# Nanobody substitutions against baculoviral IAP repeat-containing protein 3

The target is baculoviral IAP repeat-containing protein 3 from Elysia, possibly a single domain of it.

Target sequence: MASYESRLATFSHWPLDNIISREEVAQAGFFYTGDSDCTRCYCCGGGVRNWKREDNAWLEHARWFPCCALVQSTLSEELVDVVREMRKNNQKITTDSVNHELTRTQAKQNKDDQMDEMDTSRD

Starting nanobody, numbered sequentially along the chain: QVQLQESGGGLVQAGGSLRLSCAASGSLSIFNIWTWYRQAPGKQREWVATMYPSGRADYASSVEGRFTLSRDNAKNTVYLQMNSLKPEDTAVYYCNLFDLSGTYWGQGTQVTVSS

Predicted structure:
Amino acid sequence: MASYESRLATFSHWPLDNIISREEVAQAGFFYTGDSDCTRCYCCGGGVRNWKREDNAWLEHARWFPCCALVQSTLSEELVDVVREMRKNNQKITTDSVNHELTRTQAKQNKDDQMDEMDTSRD
Amino acid sequence: QVQLQESGGGLVQAGGSLRLSCAASGSLSIFNIWTWYRQAPGKQREWVATMYPSGRADYASSVEGRFTLSRDNAKNTVYLQMNSLKPEDTAVYYCNLFDLSGTYWGQGTQVTVSS
Repeated sequence: MASYESRLATFSHWPLDNIISREEVAQAGFFYTGDSDCTRCYCCGGGVRNWKREDNAWLEHARWFPCCALVQSTLSEELVDVVREMRKNNQKITTDSVNHELTRTQAKQNKDDQMDEMDTSRD
Repeated sequence: QVQLQESGGGLVQAGGSLRLSCAASGSLSIFNIWTWYRQAPGKQREWVATMYPSGRADYASSVEGRFTLSRDNAKNTVYLQMNSLKPEDTAVYYCNLFDLSGTYWGQGTQVTVSS
């Protein structure tokens, strides 16, 4: 199941094409178990079900299984960290909320970097 | 609003090479996934290759070893280097961008490989 083509082939009876595409779910490392809408990552074995229209398959993968080697090698470390912090703070994980948090986090990081440089100069 | 512009298509002899480009206008998030598809006349659209945010790439078995994705982040551009081209590679090639802001498609660029 390491190949996208092999994973995509498991979705022949995927029931949610009108909710989330089989291509998006397979691209995110999941294969279809054939039961309901249950999918599992080929790399970490993590399962995701009850897919919603608002879901981003990679963000759900990172949300529930942030230590997955596939997630770590495929997404940026910053993005995985943002999703993890939003989950920790019980924030909703959607494309819009993550995009907003990424913008806010980058602005905060720039301020902290400037403060650190100033503090270093004072010593 | 992101707009995609494909370029680099054309006519080439079998065994030759082409490099396709897909350039995005506008701002992209750090979550962006670039995918090339192709469609020959009378056939279904076929997945060719995908580039992930980390720079890792996946390829269809039919092109692996011959096609290579690369990216220039400063230009928001992805390149598909196509070597050892075969008549079977003849198709319109489409660029797709899956970004946090939305999903975007280019208009396509024709690649024709003569025997």

All structures and binding effects here are computed predictions, not measurements.

## Mutant 1: p.Pro53Leu

With p.Pro53Leu, the binder's predicted affinity for the target falls sharply. Pro53, in CDR2, rests against target Leu75, whereas the mutant cannot be placed reliably on the target. Proline's compact, rigid ring may hold the loop in a shape that fits. The starting sequence remains the working design.

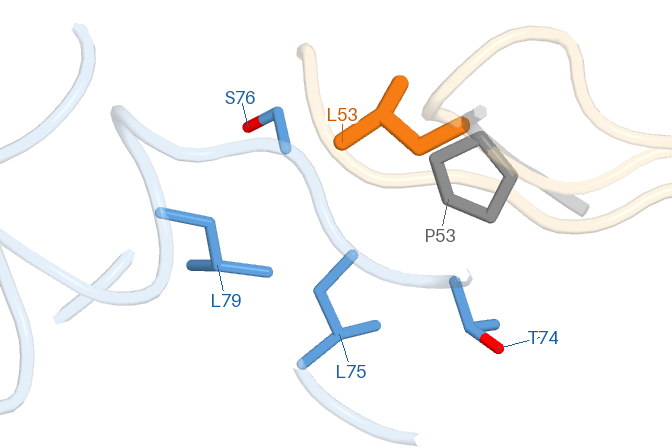
Binder p.Pro53Leu, with the old side chain gray, the new one orange, and target Thr74, Leu75, Ser76 and Leu79 blue. In every panel, a dashed line is a polar contact in that particular model; a bond that most other predictions lack is treated as absent in the text.

## Mutant 2: p.Ser29Asp

Should p.Ser29Asp be adopted, the target is expected to be held about equally tightly. Either residue at this CDR1 position only grazes target Asn99, so the added negative charge seems to have little to act on. Ser29 stays.

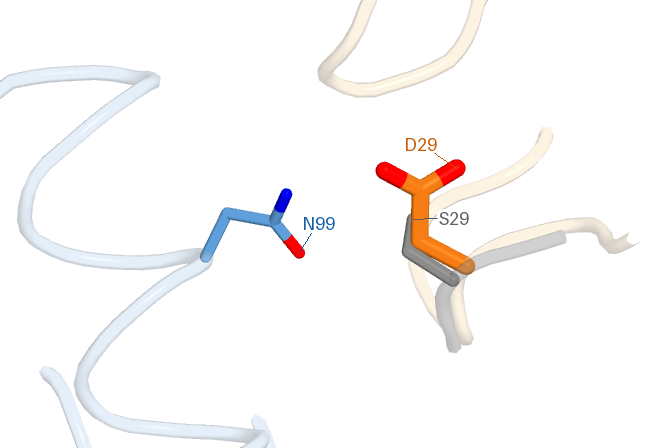
Binder p.Ser29Asp beside target Asn99.

## Mutant 3: p.Leu100Trp

In this model, p.Leu100Trp appears to leave the nanobody worse at binding. Leu100, in CDR3, lies against target Thr95, Val98 and Asn99. Tryptophan keeps these and reaches target Leu59, but binder Trp47 loses target Glu5 and binder Phe98 loses target Glu24. Fitting the large indole may disturb the rest of the interface, and Leu100 stays.

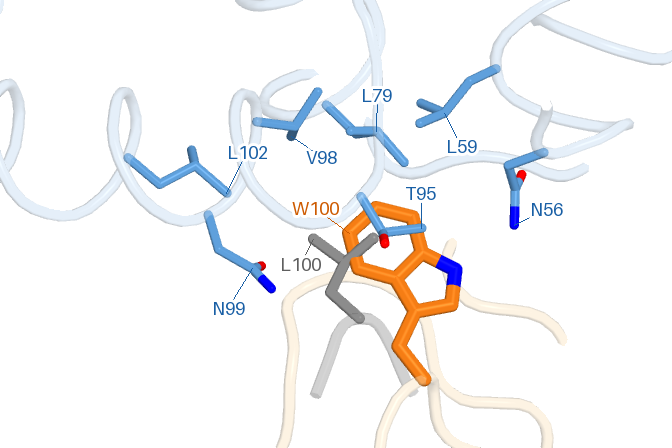
Binder p.Leu100Trp among target Leu59, Thr95, Val98 and Asn99.

## Mutant 4: p.Leu100Tyr

With p.Leu100Tyr, predicted affinity drops steeply. Leucine's fit against the target helix at Thr95 to Asn99 gives way to a complex too uncertain to interpret. A hydroxyl may be costly to bury on this partly nonpolar surface, though no contacts are available to confirm that. The substitution is dropped.

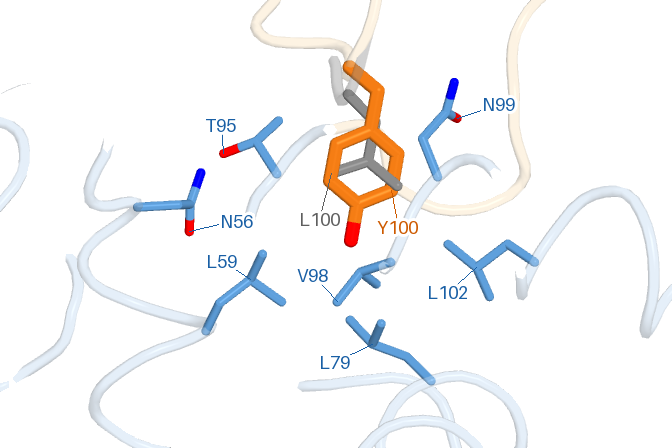
Binder p.Leu100Tyr with target Leu59, Thr95, Val98 and Asn99.

## Mutant 5: p.Ser29Thr

Should p.Ser29Thr be adopted, the target is predicted to be held more tightly. Threonine brushes target Asn99 just as serine does, while binder Thr35 gains a hydrogen bond to target Gln27. The branched side chain might adjust CDR1, but its own contacts do not explain the gain. Thr29 enters the working design.

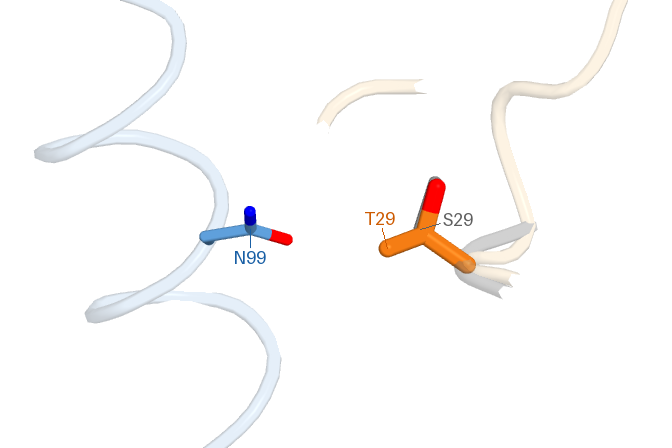
Binder p.Ser29Thr beside target Asn99.

## Mutant 6: p.Tyr52Phe

In this model, p.Tyr52Phe appears to leave binding no better or worse. Both rings at this CDR2 position sit against target Gln27, Trp58 and Thr74, so the hydroxyl seems dispensable. The hydrogen bond from binder Thr35 to target Gln27 disappears without evident cost, which argues against it as the source of the previous gain. The working design keeps Tyr52.

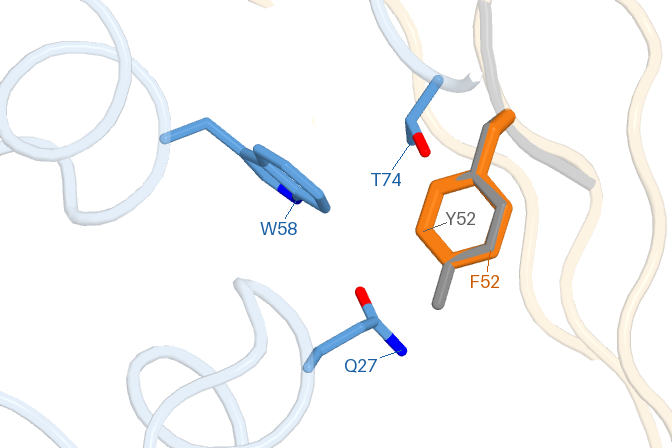
Binder p.Tyr52Phe against target Gln27, Trp58 and Thr74.

## Mutant 7: p.Ile30Leu and p.Tyr52Phe

With p.Ile30Leu and p.Tyr52Phe, computed affinity falls. Ile30, in CDR1, touches target Glu78, Leu79 and Leu102, but leucine misses Leu79. Phe52 keeps the ring contacts, and the binder's Thr35 hydrogen bond again goes. Since p.Tyr52Phe alone is neutral, Leu30 is the likely cause, perhaps because it branches farther from the backbone. The pair is dropped.

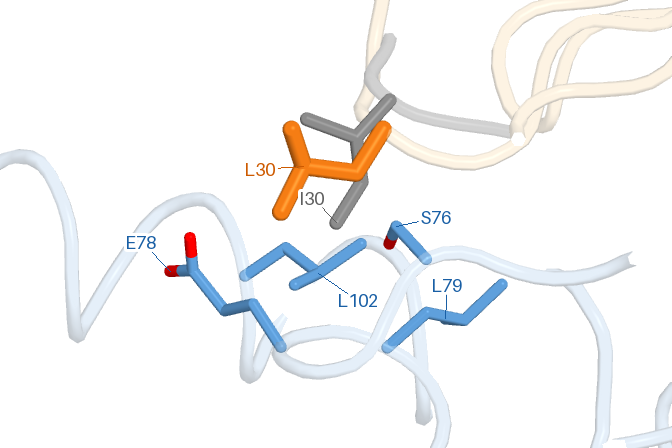
Binder p.Ile30Leu with target Ser76, Glu78, Leu79 and Leu102.

## Mutant 8: p.Asp58Glu

Should p.Asp58Glu be adopted, a tighter hold on the target is expected. Binder Asp58, in CDR2, has no consistent partner on the target. Glutamate leans on target Tyr4 and hydrogen-bonds to its backbone, suggesting that one extra methylene brings the same charged group within reach. Glu58 joins Thr29 in the working design.

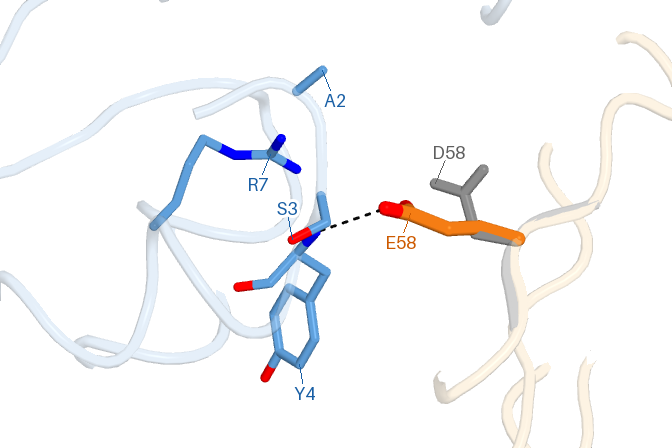
Binder p.Asp58Glu near target Ala2, Ser3, Tyr4 and Arg7.

## Mutant 9: p.Phe31Ile

In this model, p.Phe31Ile appears to leave the nanobody far worse at binding. Phe31, in CDR1, spans target Trp58, Leu75 and Leu79, while isoleucine reaches only Leu79. CDR2 loosens too: Tyr52 loses target Gln27, Pro53 loses target Leu75, and Ser54 loses its backbone hydrogen bond with target Thr74.

New contacts from binder Ile33, Phe98 and Leu100 to target Trp58, Asn56 and Leu59, respectively, do not compensate. The broad ring probably anchors the binder on this hydrophobic patch, and Phe31 stays.

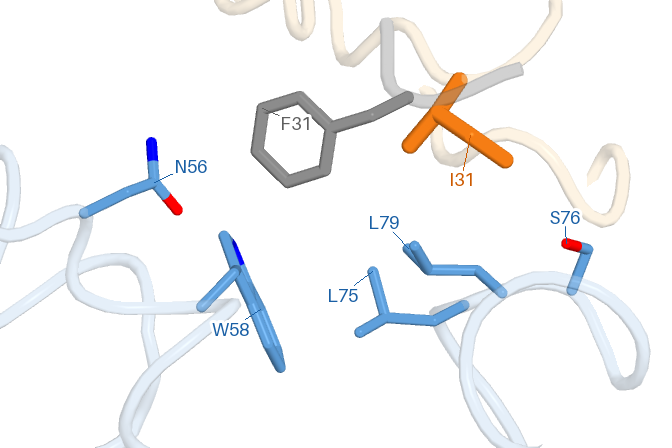
Binder p.Phe31Ile against target Trp58, Leu75 and Leu79.

## Mutant 10: p.Tyr52Phe and p.Phe98Arg

With p.Tyr52Phe and p.Phe98Arg, predicted affinity rises. In CDR3, Phe98 simply lies against target Glu24. Arginine keeps that contact and adds a salt bridge to it, plus a hydrogen bond to target Gln27. Phe52 retains tyrosine's partners, while binder Ile33 loses target Gln27 and binder Glu58 loses its hydrogen bond to target Tyr4.

Because p.Tyr52Phe alone is neutral in an earlier background, the gain probably comes from giving the target's acid a positive partner. Both substitutions enter the working design.

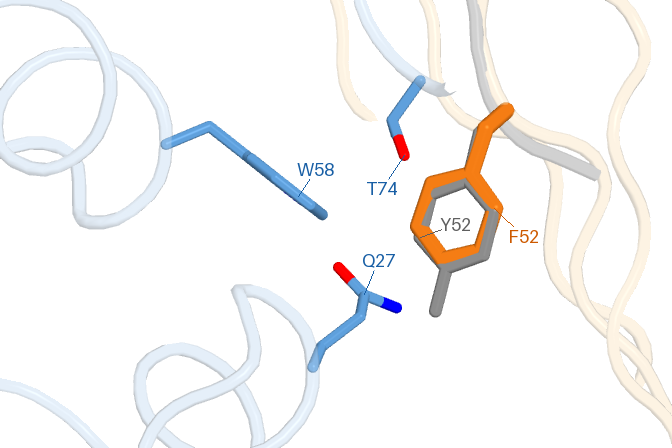
Binder p.Tyr52Phe with target Gln27, Trp58 and Thr74.

## Mutant 11: p.Glu58Tyr and p.Leu100Lys

Should p.Glu58Tyr and p.Leu100Lys be adopted, the target is predicted to be held far more weakly. The nanobody docks differently. Where Glu58 skims target Tyr4 and Arg7, Tyr58 hydrogen-bonds to target Asn56 and the Asp55 backbone and touches target Thr95. Lys100 trades leucine's helix contacts for a hydrogen bond to the backbone of target Gln72. A charge may suit the leucine site poorly, but neither substitution is tested alone. Both are dropped.

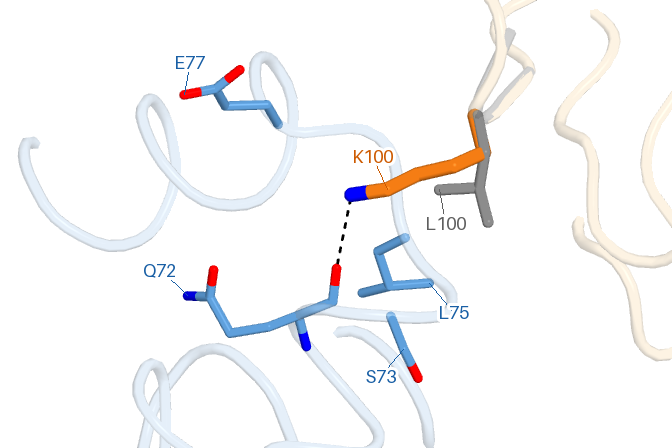
Binder p.Leu100Lys, with the old binder laid onto the new pose, near target Gln72, Ser73, Leu75 and Glu77.

## Mutant 12: p.Ser54Ala

In this model, p.Ser54Ala appears to leave binding much as it is. Alanine gives up this CDR2 serine's hydrogen bond to the backbone of target Ser73, but still nestles against target Thr74 and bonds to it backbone to backbone. The useful interactions here seem not to need a hydroxyl. Ser54 stays.

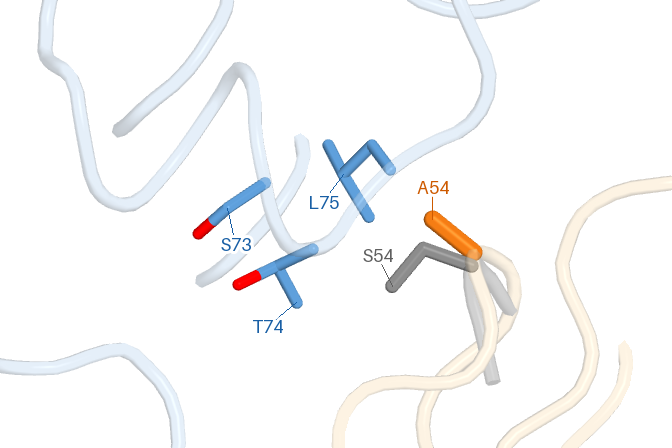
Binder p.Ser54Ala beside target Ser73, Thr74 and Leu75.

## Mutant 13: p.Leu100Val

With p.Leu100Val, modelled affinity falls. Valine keeps target Thr95 and Asn99 but loses Val98, and a new contact between binder Thr29 and target Leu102 does not make up the difference. Although nonpolar, valine is probably too short to fill the site. Leu100 stays.

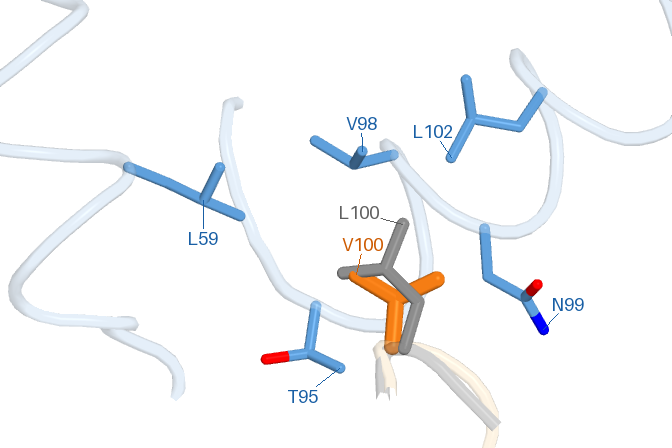
Binder p.Leu100Val facing target Thr95, Val98, Asn99 and Leu102.

## Mutant 14: p.Leu100Phe

Should p.Leu100Phe be adopted, the expected hold on the target is about the same. Phenylalanine keeps leucine's partners and adds target Leu59, Leu79 and Leu102, so wider contact need not improve a prediction. Since a plain ring fits, tyrosine's penalty plausibly comes from its hydroxyl, and tryptophan's from its greater bulk or polar ring nitrogen. The working design keeps Leu100.

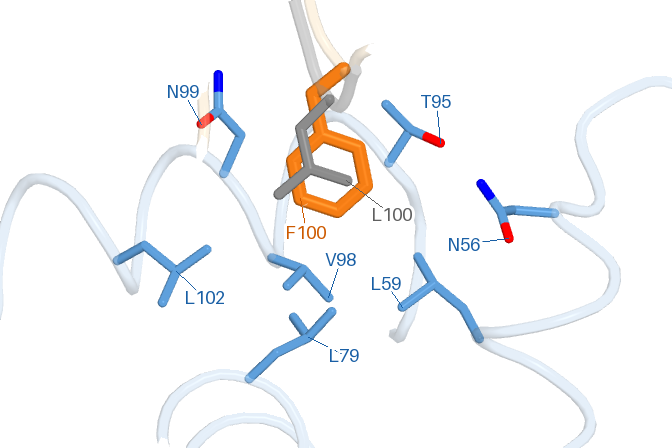
Binder p.Leu100Phe among target Leu59, Leu79, Thr95, Val98, Asn99 and Leu102.

## Mutant 15: p.Phe52Trp

In this model, p.Phe52Trp appears to leave the nanobody much worse at binding. Tryptophan retains target Trp58 and Thr74 but loses Gln27. In the framework, Trp47 parts from target Tyr4 and Glu5, and the Ser61 backbone loses its hydrogen bond to that glutamate, although binder Arg56 gains one to the target's Ser73 backbone. The larger ring may lever the framework away where phenylalanine and tyrosine both fit. Phe52 stays.

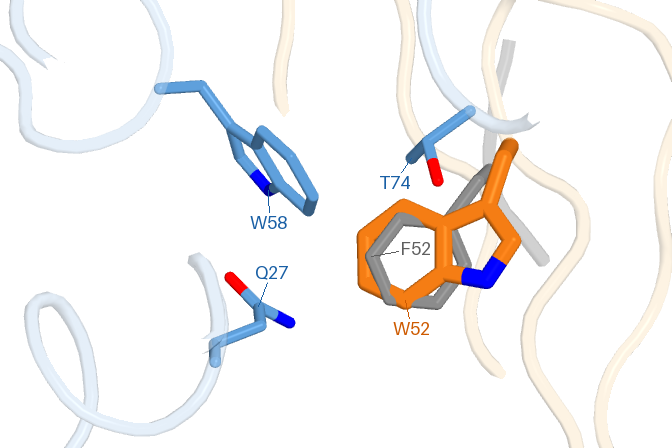
Binder p.Phe52Trp against target Gln27, Trp58 and Thr74.

## Mutant 16: p.Arg56His

With p.Arg56His, predicted affinity declines. Arg56, in CDR2, hydrogen-bonds to target Thr74, whereas histidine makes only glancing contact with target Ser73. Binder Ser61 also loses a hydrogen bond to target Glu5. Histidine likely lacks arginine's reach and is not kept.

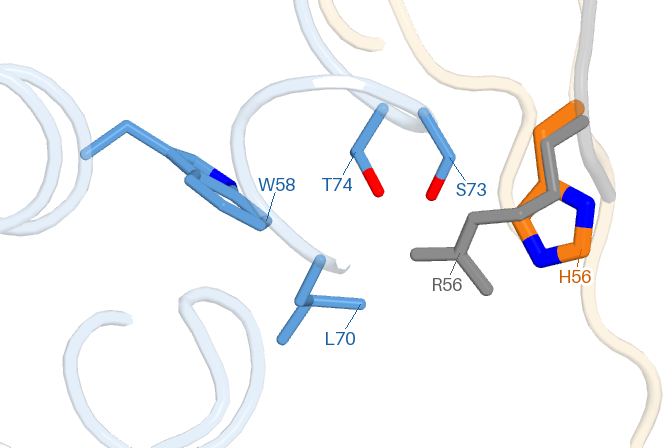
Binder p.Arg56His near target Trp58, Leu70, Ser73 and Thr74.

## Mutant 17: p.Arg56Gln

Should p.Arg56Gln be adopted, the target is expected to be held more weakly. Glutamine settles against target Ser73 without bonding to Thr74, and binder Glu58 regaining its contact and hydrogen bond with target Tyr4 does not offset this. Both replacements lose the bond to target Thr74, suggesting that arginine's long hydrogen-bond donor, and possibly its charge, matters. Arg56 stays.

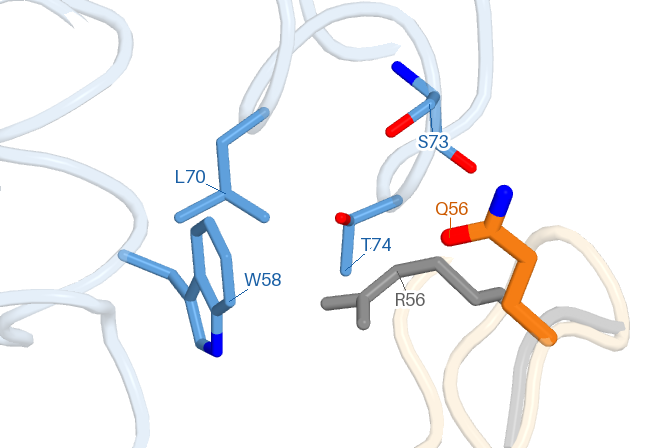
Binder p.Arg56Gln near target Trp58, Leu70, Ser73 and Thr74.

## Mutant 18: p.Thr29Gln

In this model, p.Thr29Gln appears to make binding neither better nor worse. Glutamine, like threonine, scarcely meets target Asn99. Binder Ile30 exchanges target Leu79 and Leu102 for Gln106, binder Phe31 loses target Leu75, and binder Ser101 gains a hydrogen bond to target Asn99. These shifts may cancel out. Thr29 stays.

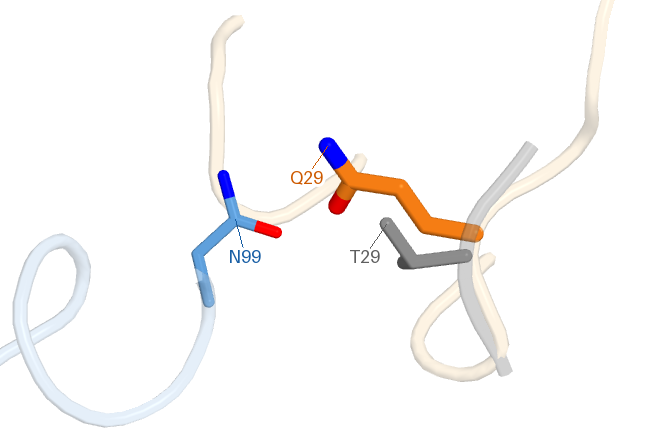
Binder p.Thr29Gln beside target Asn99.

## Mutant 19: p.Phe31Gly

With p.Phe31Gly, computed affinity falls steeply. Removing the ring abandons target Trp58 and Leu75 and leaves only a faint touch on Leu79. Binder Thr29 now rests on target Asn99 and binder Thr35 hydrogen-bonds to target Gln27, but neither rescues the mutant. As with isoleucine, lost coverage of the hydrophobic patch is the likely cause, and Phe31 stays.

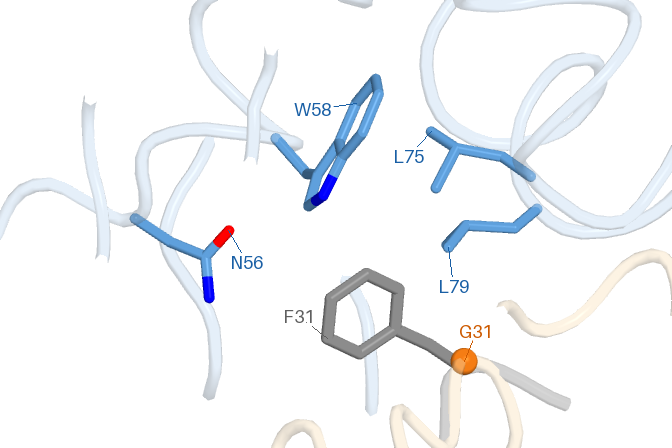
Binder p.Phe31Gly with target Asn56, Trp58, Leu75 and Leu79.

## The design with p.Ser29Thr, p.Tyr52Phe, p.Asp58Glu and p.Phe98Arg

The best design carries these four substitutions. It is predicted to bind far better than the starting nanobody, and its interface is modelled with confidence.

Final sequence: QVQLQESGGGLVQAGGSLRLSCAASGSLTIFNIWTWYRQAPGKQREWVATMFPSGRAEYASSVEGRFTLSRDNAKNTVYLQMNSLKPEDTAVYYCNLRDLSGTYWGQGTQVTVSS

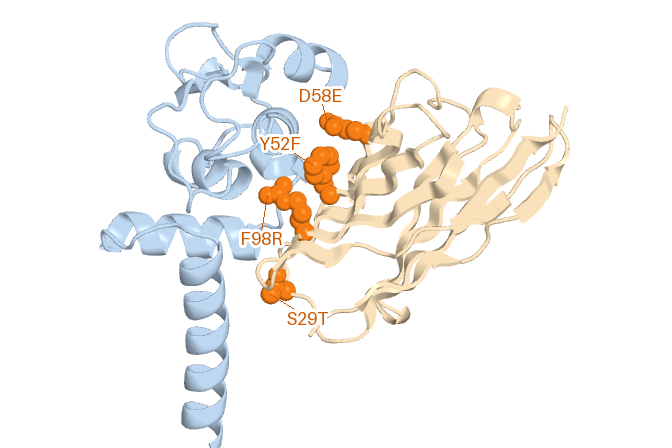
The final complex, with the target pale blue, the binder pale orange and the side chains that differ from the start as orange spheres.

## What the predictions favor

The predictions favor well-fitted nonpolar side chains across the binder's loops. Phe31 covers target Trp58, Leu75 and Leu79, flanked by Ile30 and Pro53. Position 52 suits a single aromatic ring, either phenylalanine or tyrosine. Position 100 suits leucine or phenylalanine, both long enough to reach target Val98.

Among polar contacts, they favor Arg56 bonding to target Thr74 and, by inference from a paired substitution, Arg98 facing target Glu24 and Gln27. Framework Trp47 and Ser61 engage the target at Tyr4 and Glu5, though neither is varied. Binder Thr29 and Glu58 each improve the prediction when introduced, despite little contact in the final complex. Position 29 also tolerates glutamine, and position 54 alanine.

The predictions argue against removing the ring at binder position 31, replacing Pro53 or probably Ile30 with leucine, enlarging position 52 to tryptophan, and shortening Arg56. At position 100 they disfavor valine, tyrosine, tryptophan and possibly lysine.